A minibinder for a STAS domain, one replacement at a time

The starting design was an 87-residue minibinder, modelled with its fourth helix lying against a STAS domain-containing protein from Planctomycetaceae. All structures here were computed, and every statement about binding rests on a prediction of the interface, with nothing measured.

Target sequence: MTVQQGGILQVYHVGPLCVAGFGGRDILDTFSVKDIRDELLELVRDHDCETLALDLTGVKLIPSGMLGLLASMRDLDIEIHLYNPSDDIRDVLEITKLNQFMQLHDVEIPY

Starting binder: SGDDAPIDPDELFTPENYRKYNGGPNGVARGLIEQFRERGMTALADVSLRMMRSRDPNRRFLAVLRALKKYPTGAQAAKALERIRSQ

Modelled complex:
Amino acid sequence: MTVQQGGILQVYHVGPLCVAGFGGRDILDTFSVKDIRDELLELVRDHDCETLALDLTGVKLIPSGMLGLLASMRDLDIEIHLYNPSDDIRDVLEITKLNQFMQLHDVEIPY
Amino acid sequence: SGDDAPIDPDELFTPENYRKYNGGPNGVARGLIEQFRERGMTALADVSLRMMRSRDPNRRFLAVLRALKKYPTGAQAAKALERIRSQ
């Protein structure tokens, strides 16, 4: 077995609704935006995803480059739902107006 | 230099602009500040530099966004800069 880098996404559910998170970790400063994009696109493509729900529990901030990735995903006609964003993340989404293309939720997601 | 409109966030936060701001966490905050200068919003650029206190690149980006929210016009940013310089 070769050494494997741990996945960025922890996948909780797949199908027309895909639910993924970061396992409660604040890991976004250790991975490139390209790696995050590749994992997200693979997840949505492999499962014919119509709705992507991301659990942001434990994530203090979203990398600025990831905001561009999420904005570009609206061109794929995929609904984006973000669960439990921190207050700082909410500020980022409001100021960039990305909150207009996503649904934000303050509910616990089972995982 | 005259009346100015607030910067429209939709013009700043496109996928192409994130690429232009360049990778690495320090690049995005600096890229936003360069956009402010390119649009003639020099006071906002200067205030944003003064507000970037954290060594955490993501906190630096957040600080620049908060500067944009608080001082969206050149006149507002200029007044804030004068206040900061006088303390």

Along the binder's fourth helix, Arg59 and Arg66 formed salt bridges with target Asp88, and Arg66 also reached target Asp91. Phe61, Leu62, Leu65 and Lys69 of the same helix supplied packing contacts. Elsewhere in the binder, Tyr18 and Val28 rested on the target's helical stretch from Ser64 to Gly68, while the loop residues Pro9 and Phe13 met target Lys97 and Thr96, respectively.

The first design put leucine in place of Asn58 in the binder's fourth helix, and it was far less likely to bind, by the model. The asparagine had only grazed target Asp29, Leu61, Pro63 and Ser64, yet with leucine the binder could not be placed reliably. A branched, nonpolar side chain may have fitted this partly polar site poorly.

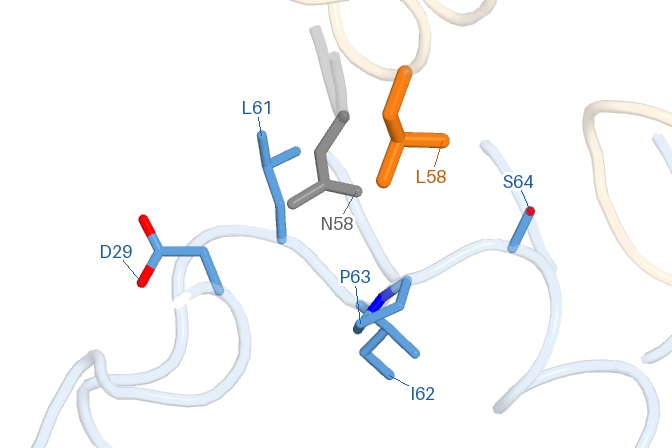
Leucine (orange) in place of binder Asn58 (gray), with target Asp29, Leu61, Ile62, Pro63 and Ser64 in blue. Dashes in these pictures mark polar contacts in a single prediction; the description keeps to bonds found in a majority of the models.

Asparagine in place of Tyr71, in a binder loop, was predicted to bind better. Neither side chain kept a steady contact with the target, so the contacts did not explain the gain. This design became the running best, and Asn71 was carried forward.

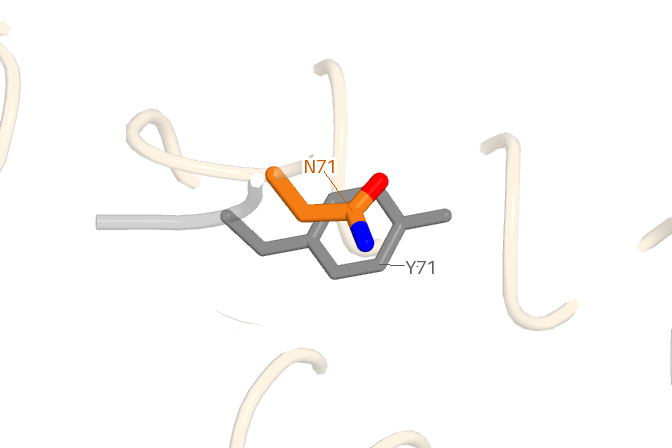
Asparagine in place of binder Tyr71, with no target residue near enough to draw.

With arginine in place of Tyr18, in the binder's first helix, predicted affinity was about the same. The tyrosine had lain against target Gly68, whereas the arginine, in a shifted pose, met target Lys97 and Phe101 and hydrogen-bonded to Gln100. Target Lys97 lost binder Pro9 but gained binder Phe13 and a salt bridge with binder Asp10. These exchanges apparently balanced, and the tyrosine stayed.

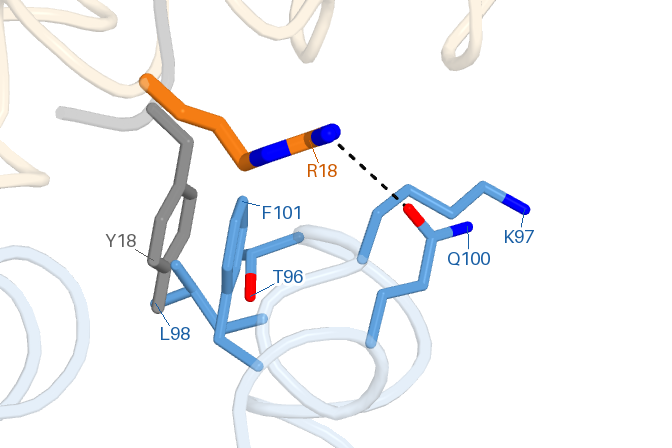
Arginine in place of binder Tyr18, near target Lys97, Gln100 and Phe101, with the old binder laid onto the new pose.

The next design had methionine in place of Leu62, in the binder's fourth helix, and was predicted to bind much more weakly than the running best. Leucine had touched target Leu61 and Asp88. Methionine kept the aspartate, left Leu61 and reached target Asp91 and Val92, while binder Phe61 gained target Leu67. The wider reach did not help, perhaps because the compact leucine fitted better than a long, flexible chain.

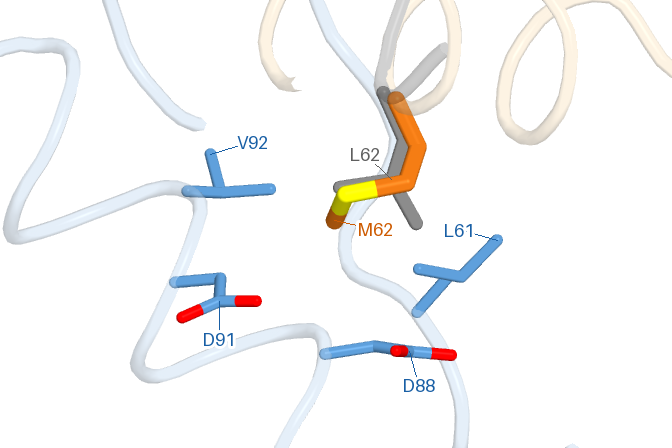
Methionine in place of binder Leu62, with target Leu61, Asp88, Asp91 and Val92.

Lysine in place of Arg66, one turn along the same binder helix, lowered predicted affinity. Arginine had paired with both Asp88 and Asp91 of the target, but lysine paired with Asp88 alone. The charge was unchanged, which suggested that arginine's broad guanidinium group was better shaped to span neighbouring carboxylates.

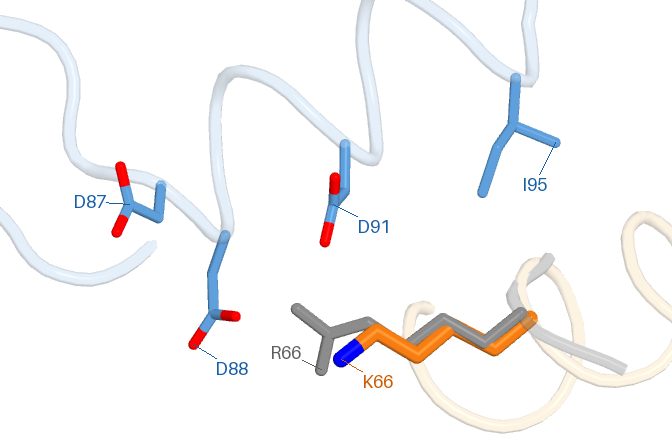
Lysine in place of binder Arg66, with target Asp87, Asp88, Asp91 and Ile95.

Proline in place of Arg66 made the binder far less likely to bind, by the model, and no dependable pose emerged. Proline has no charge to offer the target's aspartates and lacks the backbone amide hydrogen that a helix uses. Either shortcoming could have contributed.

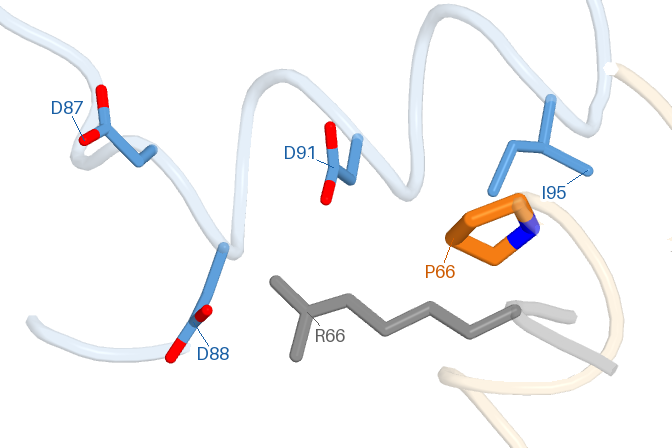
Proline in place of binder Arg66, laid onto the earlier design's pose, with target Asp87, Asp88, Asp91 and Ile95.

Glutamine in place of Phe13, in a binder loop, was predicted to be tolerated, with little change either way. It kept the ring's contact with target Thr96 and added Ile95. As the pose shifted, binder Asp10 took over from Pro9 at target Lys97, and binder Pro15 and Tyr18 met target Phe101 and Thr96, respectively. An aromatic ring seemed dispensable here, but the replacement was not kept.

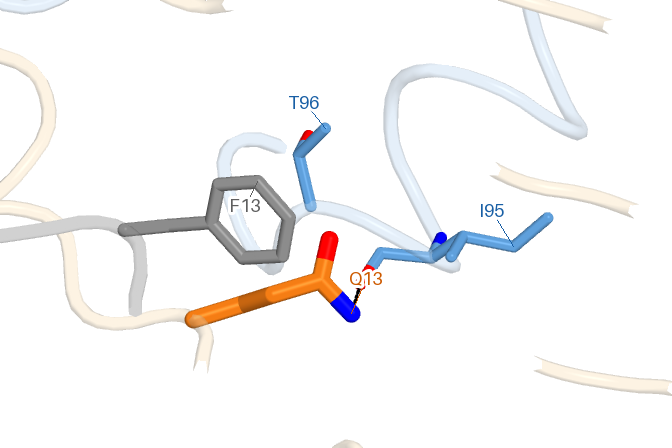
Glutamine in place of binder Phe13, with target Ile95 and Thr96.

A design with methionine in place of Lys69, in the binder's fourth helix, was predicted to bind far worse. Lysine had leaned on target Ile95, while methionine found no lasting partner. The pose moved, and binder Asn58 lost its contact with target Pro63. A nonpolar chain might seem a natural match for isoleucine, and since the lysine had shown no salt bridge, the contacts left its advantage unexplained.

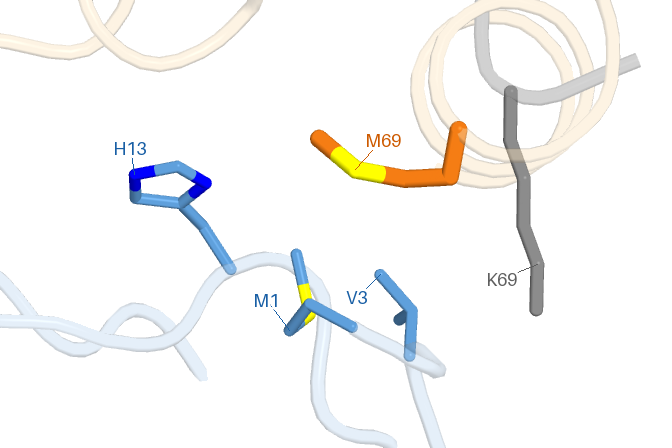
Methionine in place of binder Lys69, with the old binder laid onto the new pose and target Met1, Val3 and His13 drawn.

Predicted affinity was much lower with glutamine in place of binder Arg66. The salt bridges to target Asp88 and Asp91 gave way to a hydrogen bond with Asp91, and binder Val28 came off target Ser64. A neutral amide appeared to be a poor substitute for a positive charge at this acidic patch.

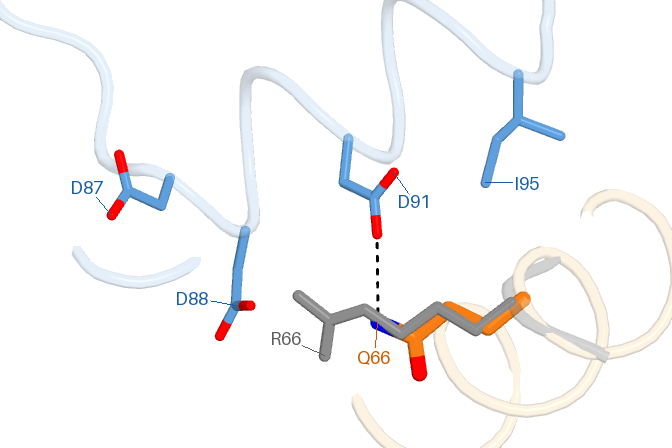
Glutamine in place of binder Arg66, with target Asp87, Asp88, Asp91 and Ile95.

Serine in place of Pro9, in the loop near the binder's N-terminus, left predicted affinity essentially unchanged. Proline had rested against target Lys97, which the small, polar serine only brushed. That packing therefore seemed to contribute little, and the running best stood.

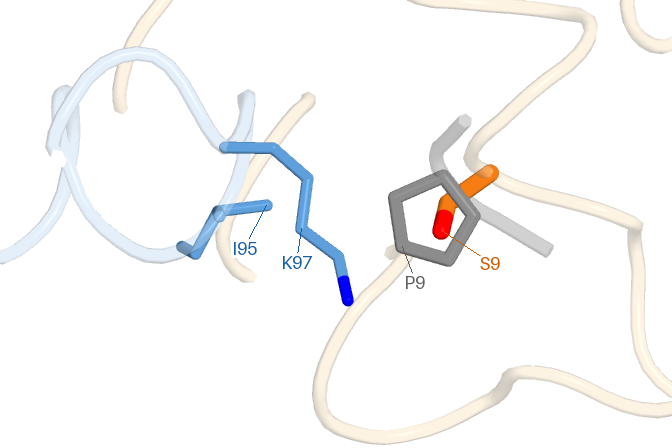
Serine in place of binder Pro9, with target Ile95 and Lys97.

Serine in place of binder Arg66 was predicted to be severely damaging, and the model settled on no trustworthy arrangement of the complex. Short and uncharged, serine presumably could not engage target Asp88 and Asp91 as arginine had. This agreed with the milder loss for lysine, which had at least kept the charge.

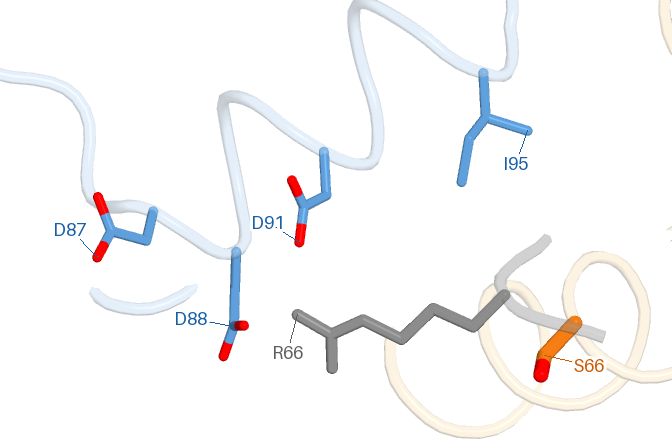
Serine in place of binder Arg66, with target Asp87, Asp88, Asp91 and Ile95.

With valine in place of Leu68, in its fourth helix, the binder was predicted to bind more weakly. Leucine's glancing contact with target Ile95 disappeared, and although binder Phe13 picked up that residue, binder Val28 lost target Ser64. Valine is shorter and, being beta-branched, less suited to helices, so it may have disturbed how this helix sat.

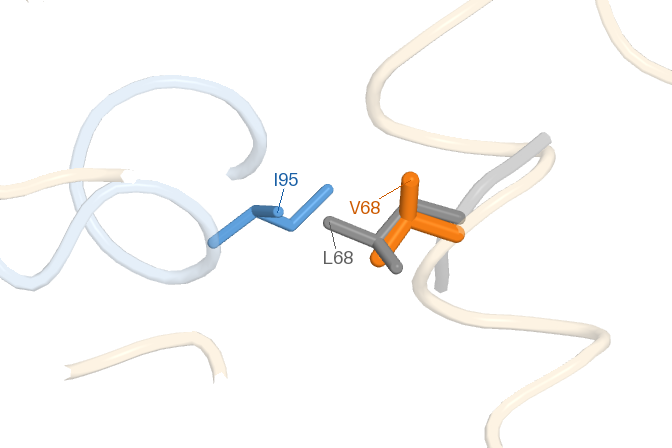
Valine in place of binder Leu68, with target Ile95.

Leucine in place of binder Pro9 gave a design predicted to bind more tightly. The leucine itself only skimmed target Lys97, where proline had packed, but the pose shifted. Binder Asp10 formed a salt bridge with that lysine, binder Phe13 gained target Ile95 and Lys97, and binder Asp56 no longer sat near the like charge of target Asp29. These changes may have helped, although similar ones had accompanied the replacements of Tyr18 and Phe13 without benefit, so they were at most a partial explanation. Leu9 joined Asn71 in the running best.

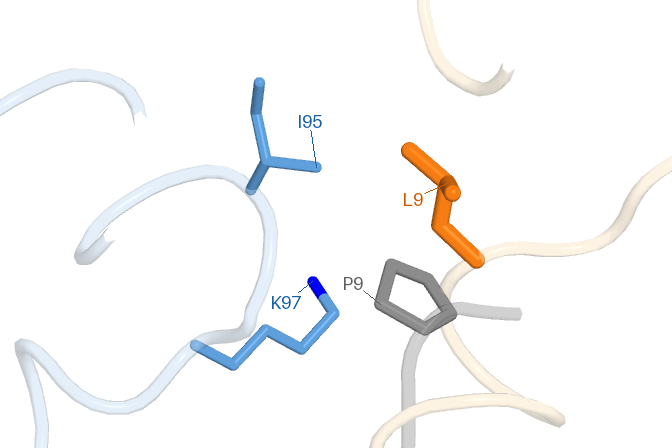
Leucine in place of binder Pro9, with target Ile95 and Lys97.

Arginine in place of binder Tyr18 was then tried on this new background, where it was predicted to bind about equally well. The tyrosine had by now moved against target Thr96, Leu98 and Phe101, with a hydrogen bond to the Thr96 backbone. Arginine retained only Phe101. The contacts did not reveal why this cost so little, and the replacement was not carried forward.

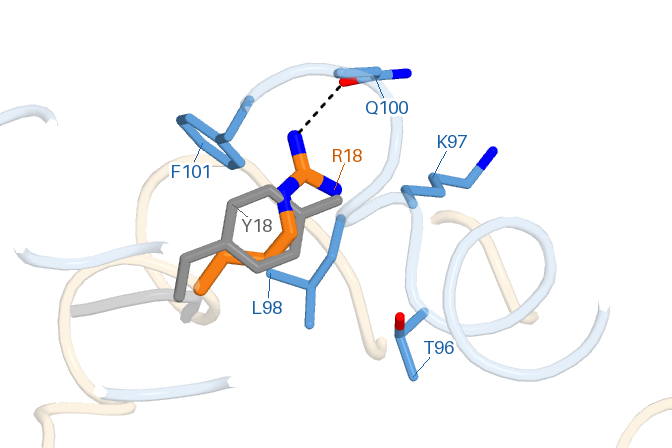
Arginine in place of binder Tyr18, with target Thr96, Lys97, Leu98, Gln100 and Phe101.

Leucine in place of Gly24, in a binder loop, was predicted to be tolerated but brought no advantage. Glycine had been at the edge of contact with target Arg37, and leucine made no consistent contact, though binder Tyr18 gained a hydrogen bond to target Thr96. The added side chain probably had nothing to rest against, and glycine remained.

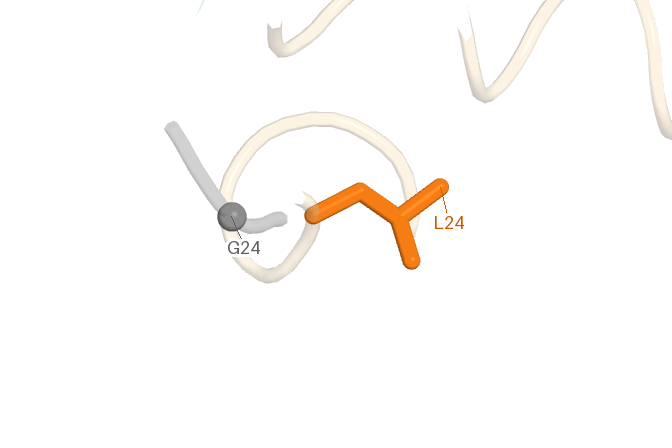
Leucine in place of binder Gly24, with no target residue near enough to draw.

Proline in place of Leu65, in the binder's fourth helix, sharply lowered predicted affinity. Leucine had covered a largely nonpolar patch formed by target Val92, Ile95 and Thr96. Proline reached only Ile95, and binder Arg59 lost its salt bridge with target Asp88. Lost packing and a distorted helix were both plausible causes, and this design could not separate them.

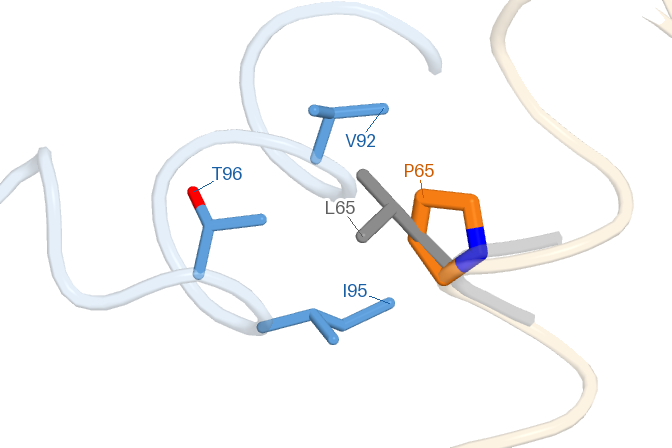
Proline in place of binder Leu65, with target Val92, Ile95 and Thr96.

The best design overall carried leucine in place of Pro9 and asparagine in place of Tyr71. It was predicted to bind far better than the starting design, and its interface was modelled with confidence.

Final binder: SGDDAPIDLDELFTPENYRKYNGGPNGVARGLIEQFRERGMTALADVSLRMMRSRDPNRRFLAVLRALKKNPTGAQAAKALERIRSQ

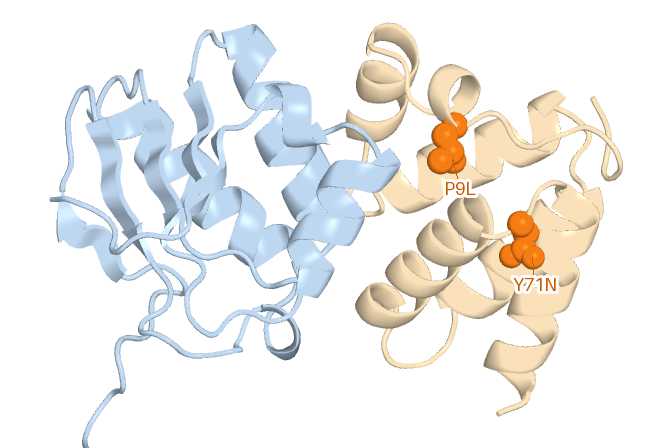
The final complex, with the target pale blue, the binder pale orange and the side chains that differ from the start as orange spheres.

Taken together, the predictions favored a binder whose fourth helix matched both the acidic and the nonpolar parts of the target's surface. On the binder, they favored arginine at position 66 to span target Asp88 and Asp91, leucine at 62 beside target Asp88 and Val92, and leucine at 65 over target Val92, Ile95 and Thr96. They also favored keeping binder Asn58, Leu68 and Lys69, despite their modest contacts. Binder Arg59 and Phe61 belonged to the same face but were never varied.

Outside that helix, the predictions preferred leucine at binder position 9 and asparagine at 71, although neither gripped the target, and were indifferent to the replacements tried at 13, 18 and 24. The changes to avoid, by the model, were proline within the fourth helix, loss of arginine's charge or shape at 66, methionine or valine for the leucines at 62 and 68, respectively, and the nonpolar replacements tried at 58 and 69.